# Mutating a minibinder against an Fe-S oxidoreductase

Target, the Fe-S oxidoreductase of Novimethylophilus kurashikiensis (possibly a single domain of it): MKENKVEKAIRIYRTIDEARALSFPMISTGEATAIQWELSHIVNDQSSTSAKVAKLLTLTDRIVKIPKEFSVCSQKCSHCCHIPVSISGVEADLLAETSGREIKKRGGLFLNKYSPCPFLRKNECSVYDVRPLVCRAHFAFDDPQYCKAQTVPHATYTVASNGFLGKVMKAIDYLNQDKRAGDIRAFFK

Starting design, an 84-residue minibinder: NKEEDDEKDYKLLGDIYLEFKYVTAAINGYDIEKTYDEQVEMFEKILKKIKKLIKEVKNDEVKDELIAYYNFIKEKYEHFVASR

This is the structural model for those sequences.
């Protein structure tokens, strides 16, 4: 008797209002200065485009350290792998180089919402260390099941939530000179 | 001429998609760091810009992509407004 009721207990997540009331610690002035310095130096260094993109994505992990700690997200959570994932052509190039997969299209829209991300393997991202900017900067703070639904409002963090993420996005877009862009499924089969 | 016009049109498509793709593709609710009015403004800005480009581009394939993108963003905008 007891075990059946306990095993059916529902996980308790923040409501949207509780999530919106979160107060993140401010990034220190020294850390903010270091992030800004590194961002400008990555763009101007002598490394290849793919190396610069990889460095910008690593810098993203530094920028999002605090909101990530408050999030419900984990490496084995795959709900957002079933929604649109917008990437630049230079991000697709990095994915192709790392995974060995071939880019089949120049990008664009992908309207077949039944297709999961092509890098989803056994409920886990097969390219986690080189995830695109959108994937690295996306966090949920309420029930994570709503990340997949797309029709239920929930509290999220995105590239739009932080000015430094906006600067990373602009840096990647600057490197993306041929203007290829679109959903990850429009690049890969 | 035609080939130059096609190249220009595809670059305009890329520019508009890049400008908002990271934000609009990831949002299906409230951005934790933005007000409702800021998010409404973001949707209305991109919809207005896409509508203008639909009238300006000459390549039919680019125009069709812009129309599809407009409809996609408009659907997200309508869900966002309805969820207030």

In the starting model, the binder's first helix lay across a target surface that included Ser86, Ser88, Met169 and Asp173. A short binder strand and the loop after it ran along the target's His154 to Ser161, while the third helix reached Pro84 and Gln150. All structures and binding effects described here were computed, and none was measured.

Mutations always refer to the binder. Each trial was compared with the best design up to that point, called the working design.

## Trial 1: Tyr10Gln/Asp15Tyr

Tyr10Gln/Asp15Tyr left the modelled interaction about the same. In the first helix, Gln10 hydrogen-bonded to target Arg106, against which the tyrosine had rested. Tyr15 still touched target Lys179 but could not form the aspartate's salt bridge. Either these contacts mattered little or the changes offset each other. The starting design was kept.

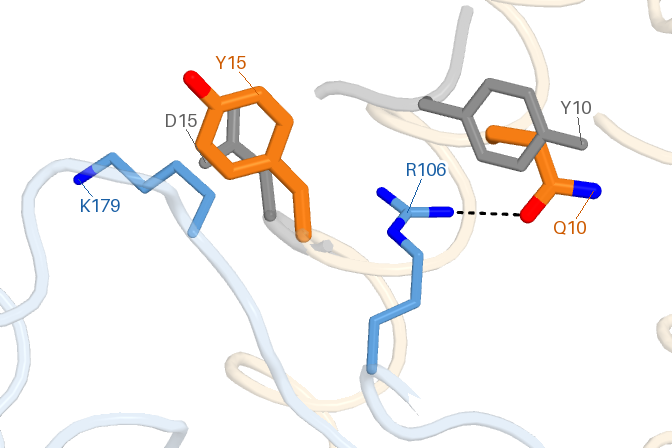
Tyr10Gln/Asp15Tyr near target Arg106 and Lys179, with old side chains gray, new ones orange and target residues blue. Only one of the repeated predictions is pictured each time, with dashes for its possible hydrogen bonds; the text counts only contacts that most of the models share.

## Trial 2: Asp31Glu

Asp31Glu was computed to be unfavorable. On the binder's strand, Asp31 had hydrogen-bonded to target Ser161, whereas the glutamate could not be placed reliably. Since the charge was unchanged, the extra methylene probably carried the carboxylate past its partner. Asp31 stayed.

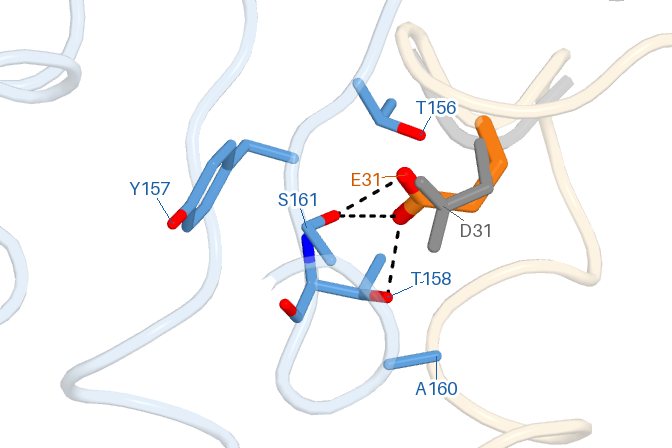
Asp31Glu beside target Thr156, Tyr157, Thr158, Ala160 and Ser161.

## Trial 3: Leu18Gly/Glu61Pro

With Leu18Gly/Glu61Pro, predicted binding hardly moved. Leu18, in the first helix, had lain against target Ser88, Asp173 and Ala181; glycine only grazed Met169 and Asp173. Position 61, in the third helix, made no lasting target contact as either residue. The contacts do not explain why losing the leucine cost so little. Neither mutation was retained.

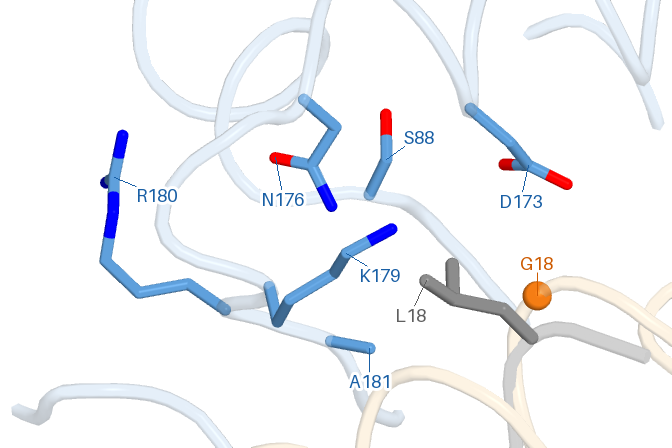
Leu18Gly near target Ser88, Asp173, Lys179 and Ala181.

## Trial 4: Tyr22Phe/Glu33Met

The modelled interaction became stronger with Tyr22Phe/Glu33Met. Without its hydroxyl, the first-helix ring at position 22 shifted from target Val159 and Met169 toward Ala160. In the loop, Met33 kept the glutamate's contacts with target Tyr157 and Ser161 and also reached target Phe24. Both mutations removed polar groups beside largely nonpolar surfaces, which may have made burial easier, though their contributions could not be separated. Both entered the working design.

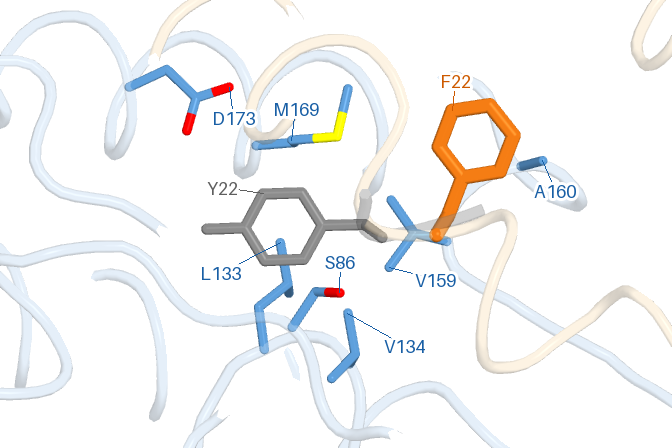
Tyr22Phe near target Val159, Ala160 and Met169.

## Trial 5: Leu18Gln/Phe22Leu

Leu18Gln/Phe22Leu was computed to be roughly neutral. Gln18 retained only target Asp173 among the leucine's partners, while Leu22 touched target Ala160 and Met169. This again suggested latitude at position 18, and hinted that an aliphatic side chain could serve at 22. The working design was unchanged.

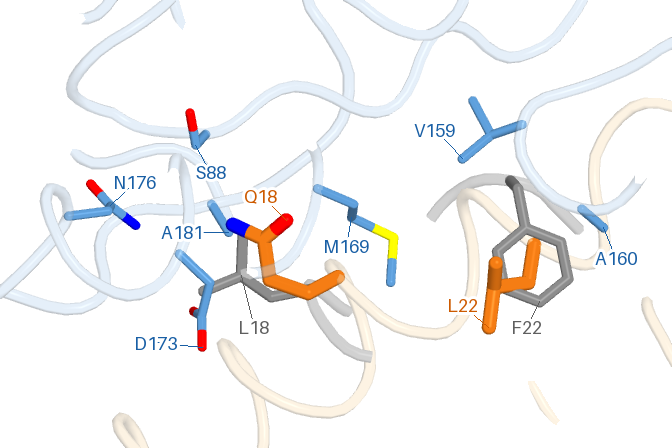
Leu18Gln/Phe22Leu among target Ser88, Ala160, Met169 and Asp173.

## Trial 6: Asn28Phe

Asn28Phe made little difference to the modelled interaction. In the loop before the strand, Asn28 had hydrogen-bonded to target Ala149 and Gln150. Phenylalanine instead settled against target Ile83 and Pro84, keeping a backbone hydrogen bond to His154. Nonpolar packing apparently made up for the lost polar contacts. Asn28 remained.

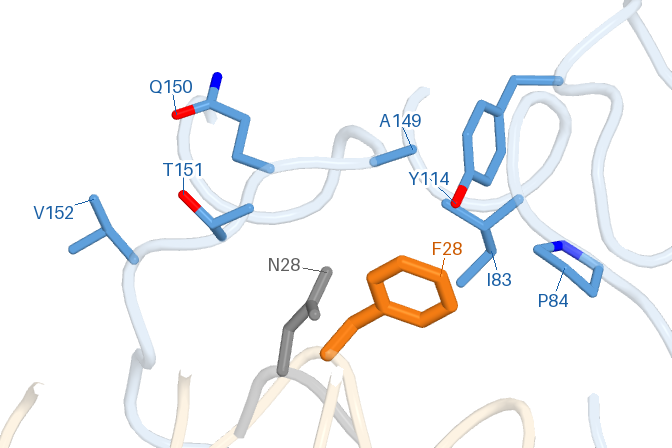
Asn28Phe near target Ile83, Pro84, Ala149 and Gln150.

## Trial 7: Lys21Arg

Lys21Arg strengthened the modelled interaction. From the first helix, the lysine had paired with target Glu91 and lain against Val134 and Met169. Arginine preserved these contacts, touched target Ser86 and added a salt bridge to Asp173. Its broad guanidinium group could engage both acids at once, the likely source of the gain. Arg21 was carried forward.

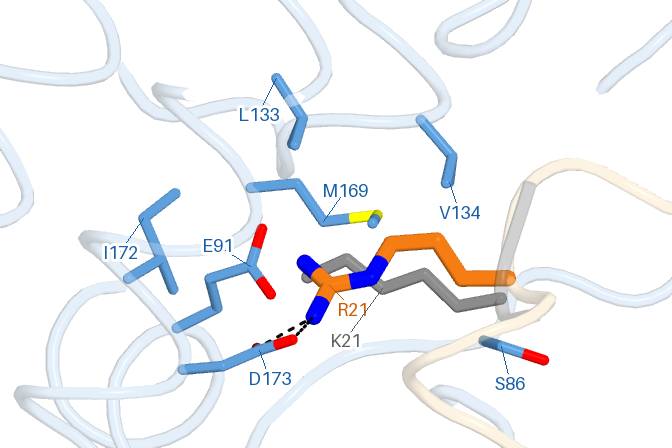
Lys21Arg among target Ser86, Glu91, Val134, Met169 and Asp173.

## Trial 8: Arg21Trp/Asn28Thr

Predicted binding weakened with Arg21Trp/Asn28Thr. Trp21 found nonpolar partners in target Leu133, Val134, Met169 and Ile172, but the salt bridges to Glu91 and Asp173 disappeared. Thr28 exchanged target Gln150 for His138. Leaving the acids unpaired was the more plausible cause, although the threonine could have contributed. The pair was discarded.

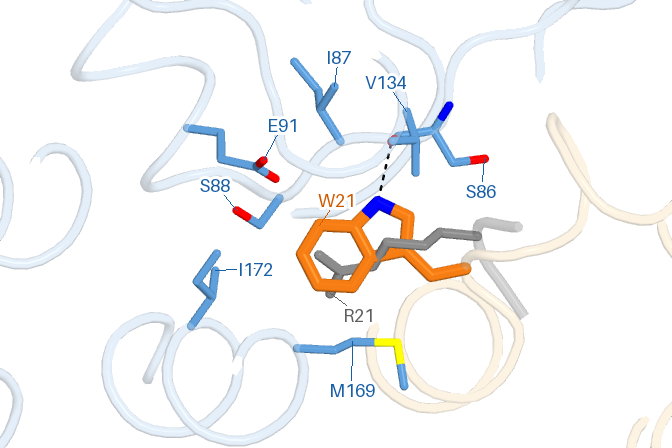
Arg21Trp among target Glu91, Val134, Met169 and Ile172.

## Trial 9: Asn28Tyr/Ile32Phe

Asn28Tyr/Ile32Phe proved unfavorable in the calculation. Tyr28 touched target Ile83 but lost the asparagine's backbone pairing with His154. Just past the strand, Ile32 had fitted against target Phe24, Phe141 and Ala155; Phe32 traded Ala155 for Leu22, and the binder's Met33 lost target Phe24 and Tyr157. Crowding by the larger ring, the lost backbone bond, or both may have been responsible. Neither change was kept.

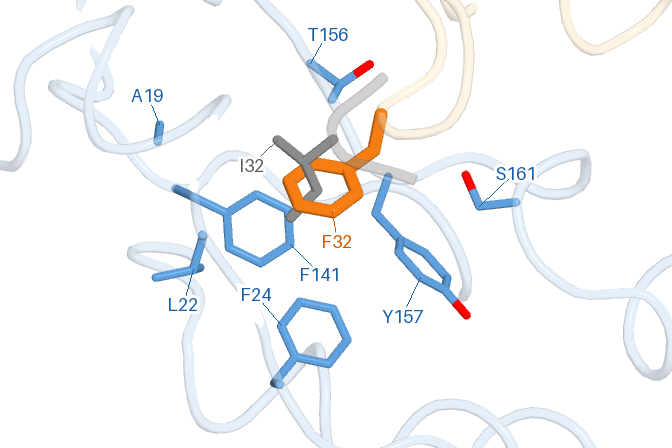
Ile32Phe near target Leu22, Phe24, Phe141 and Thr156.

## Trial 10: Leu18Val/Asp31Gly

Leu18Val/Asp31Gly made the modelled interaction much weaker. Val18 reached only target Asp173, and Gly31 lost the hydrogen bond to target Ser161. The binder shifted, and its Asn28 no longer paired with target His154. Because position 18 had tolerated even glycine, suspicion fell mainly on the loss of Asp31 and the added flexibility in the strand. The working design stood.

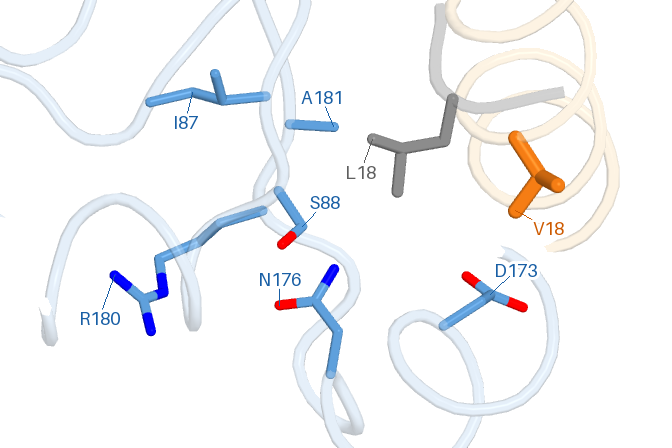
Leu18Val near target Ser88, Asp173 and Ala181.

## Trial 11: Thr24Leu/Phe72Gln

Thr24Leu/Phe72Gln was computed to be favorable. In the first helix, Leu24 kept the threonine's contact with target Pro84 and extended to Phe110. The third helix's Phe72 had rested on that same ring, whereas Gln72 only brushed target Phe110, Leu111 and Tyr114. The binder's Tyr17 also gained a hydrogen bond to target Ser86. Leucine may have taken over the job of covering this nonpolar patch, but neither mutation was tested alone. Both joined the working design.

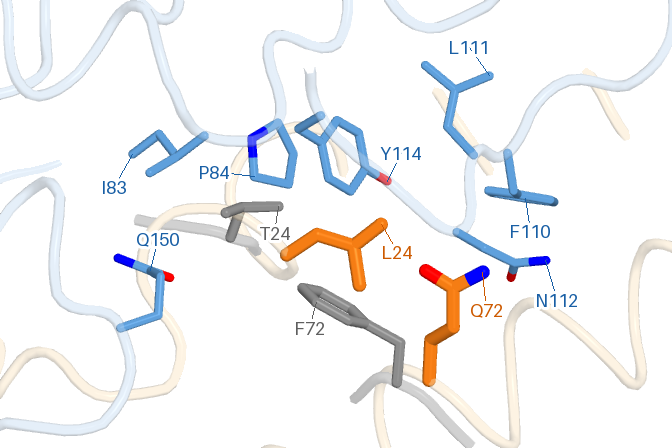
Thr24Leu/Phe72Gln near target Pro84, Phe110, Leu111 and Tyr114.

## Trial 12: Ile32Ala/Met42Pro

With Ile32Ala/Met42Pro, the modelled interaction weakened sharply. Ala32 preserved the backbone pairing with target Thr156 and contact with Phe141, but lost Phe24 and Ala155. In the second helix, Met42 had just grazed target Ala160, and proline made no persistent contact. An underfilled pocket and a proline-distorted helix were both plausible causes. The pair was dropped.

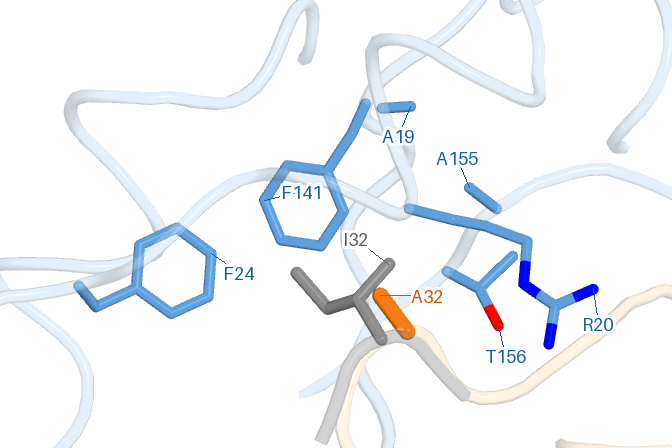
Ile32Ala near target Phe24, Phe141, Ala155 and Thr156.

## Trial 13: Asp31Tyr/Ile32Met

Asp31Tyr/Ile32Met came out strongly unfavorable in the model. The binder moved, and the two positions effectively exchanged partners: Tyr31 occupied the site at target Phe24 and Phe141, while Met32 lay against Ser161. The aspartate's hydrogen bond and position 32's backbone pairing with target Thr156 were gone. This suggested that a polar residue followed by a hydrophobic one helped hold the strand in register. Asp31 and Ile32 were retained.

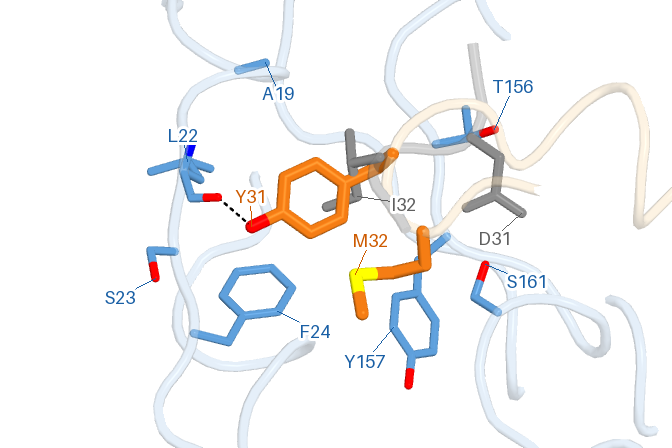
Asp31Tyr/Ile32Met near target Phe24, Thr156, Tyr157 and Ser161.

## Trial 14: Tyr17Trp/Met42Trp

A large drop in predicted binding followed Tyr17Trp/Met42Trp. In the first helix, Tyr17 had hydrogen-bonded to target Ser86 and the Asp183 backbone while lying against Leu109, Phe110, Ala181 and Gly182. Trp17, bulkier and lacking the hydroxyl, kept only Leu109 and Phe110. Trp42 rested on target Ala160. The losses at 17 offered the clearest explanation, though strain from Trp42 could not be excluded. Neither mutation was adopted.

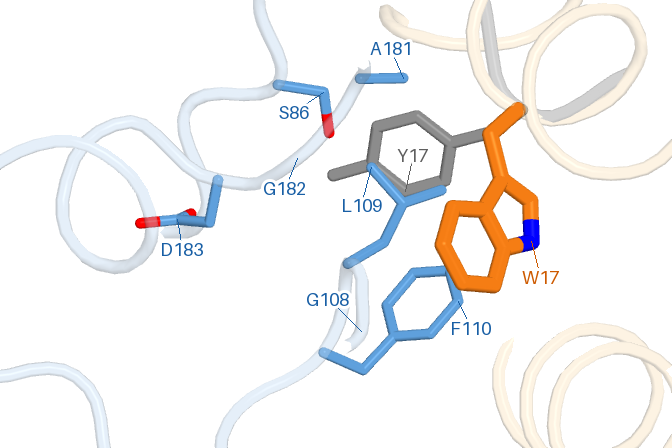
Tyr17Trp among target Ser86, Leu109, Phe110, Ala181 and Asp183.

## Trial 15: Phe22His/Met42Arg

The modelled interaction was far weaker with Phe22His/Met42Arg. His22 touched target Val159 as well as Ala160, and Arg42, like the methionine, only skimmed Ala160. Elsewhere, the binder's Tyr17 lost its hydrogen bonds to target Ser86 and Asp183. The contacts at the mutated positions explained little, but polar groups near this nonpolar patch may have unsettled the first helix. The pair was not kept.

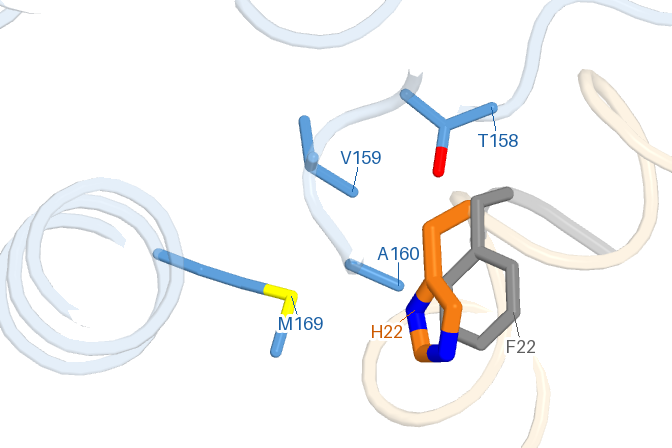
Phe22His near target Thr158, Val159, Ala160 and Met169.

## The final design and what the target wants

The best design came from Trial 11 and carried Lys21Arg/Tyr22Phe/Thr24Leu/Glu33Met/Phe72Gln. Its interface was modelled with confidence, and its predicted binding was far stronger than that of the starting design.

Final sequence: NKEEDDEKDYKLLGDIYLEFRFVLAAINGYDIMKTYDEQVEMFEKILKKIKKLIKEVKNDEVKDELIAYYNQIKEKYEHFVASR

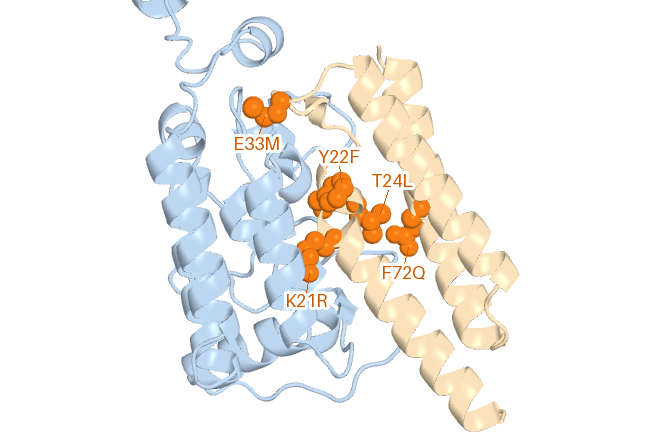
The final complex, with the target pale blue, the binder pale orange and side chains that differ from the start as orange spheres.

On the binder's first helix, the predictions favor arginine at 21 to bridge target Glu91 and Asp173, and tyrosine at 17 to combine packing with hydrogen bonds to Ser86 and Asp183. They also favor nonpolar side chains at 22, facing target Ala160, and at 24, facing Pro84 and Phe110, where leucine was accompanied by glutamine at 72.

Along the strand and loop, the models favor backbone pairing with target His154 and Thr156, a short aspartate at 31 for Ser161, isoleucine at 32 against Phe24 and Phe141, and methionine at 33 beside Tyr157. Binder positions 10, 15 and 18 appeared more forgiving, and 28 accepted phenylalanine.

The predictions argue against lengthening or removing the Asp31 side chain, resizing Ile32, placing tryptophan at 17 or 21, and putting histidine at 22. Replacing Met42 also looked risky, since every design that did so was computed to bind much more weakly. Of these cautions, only the one against Asp31Glu rested on a single mutation; the rest were inferred from pairs.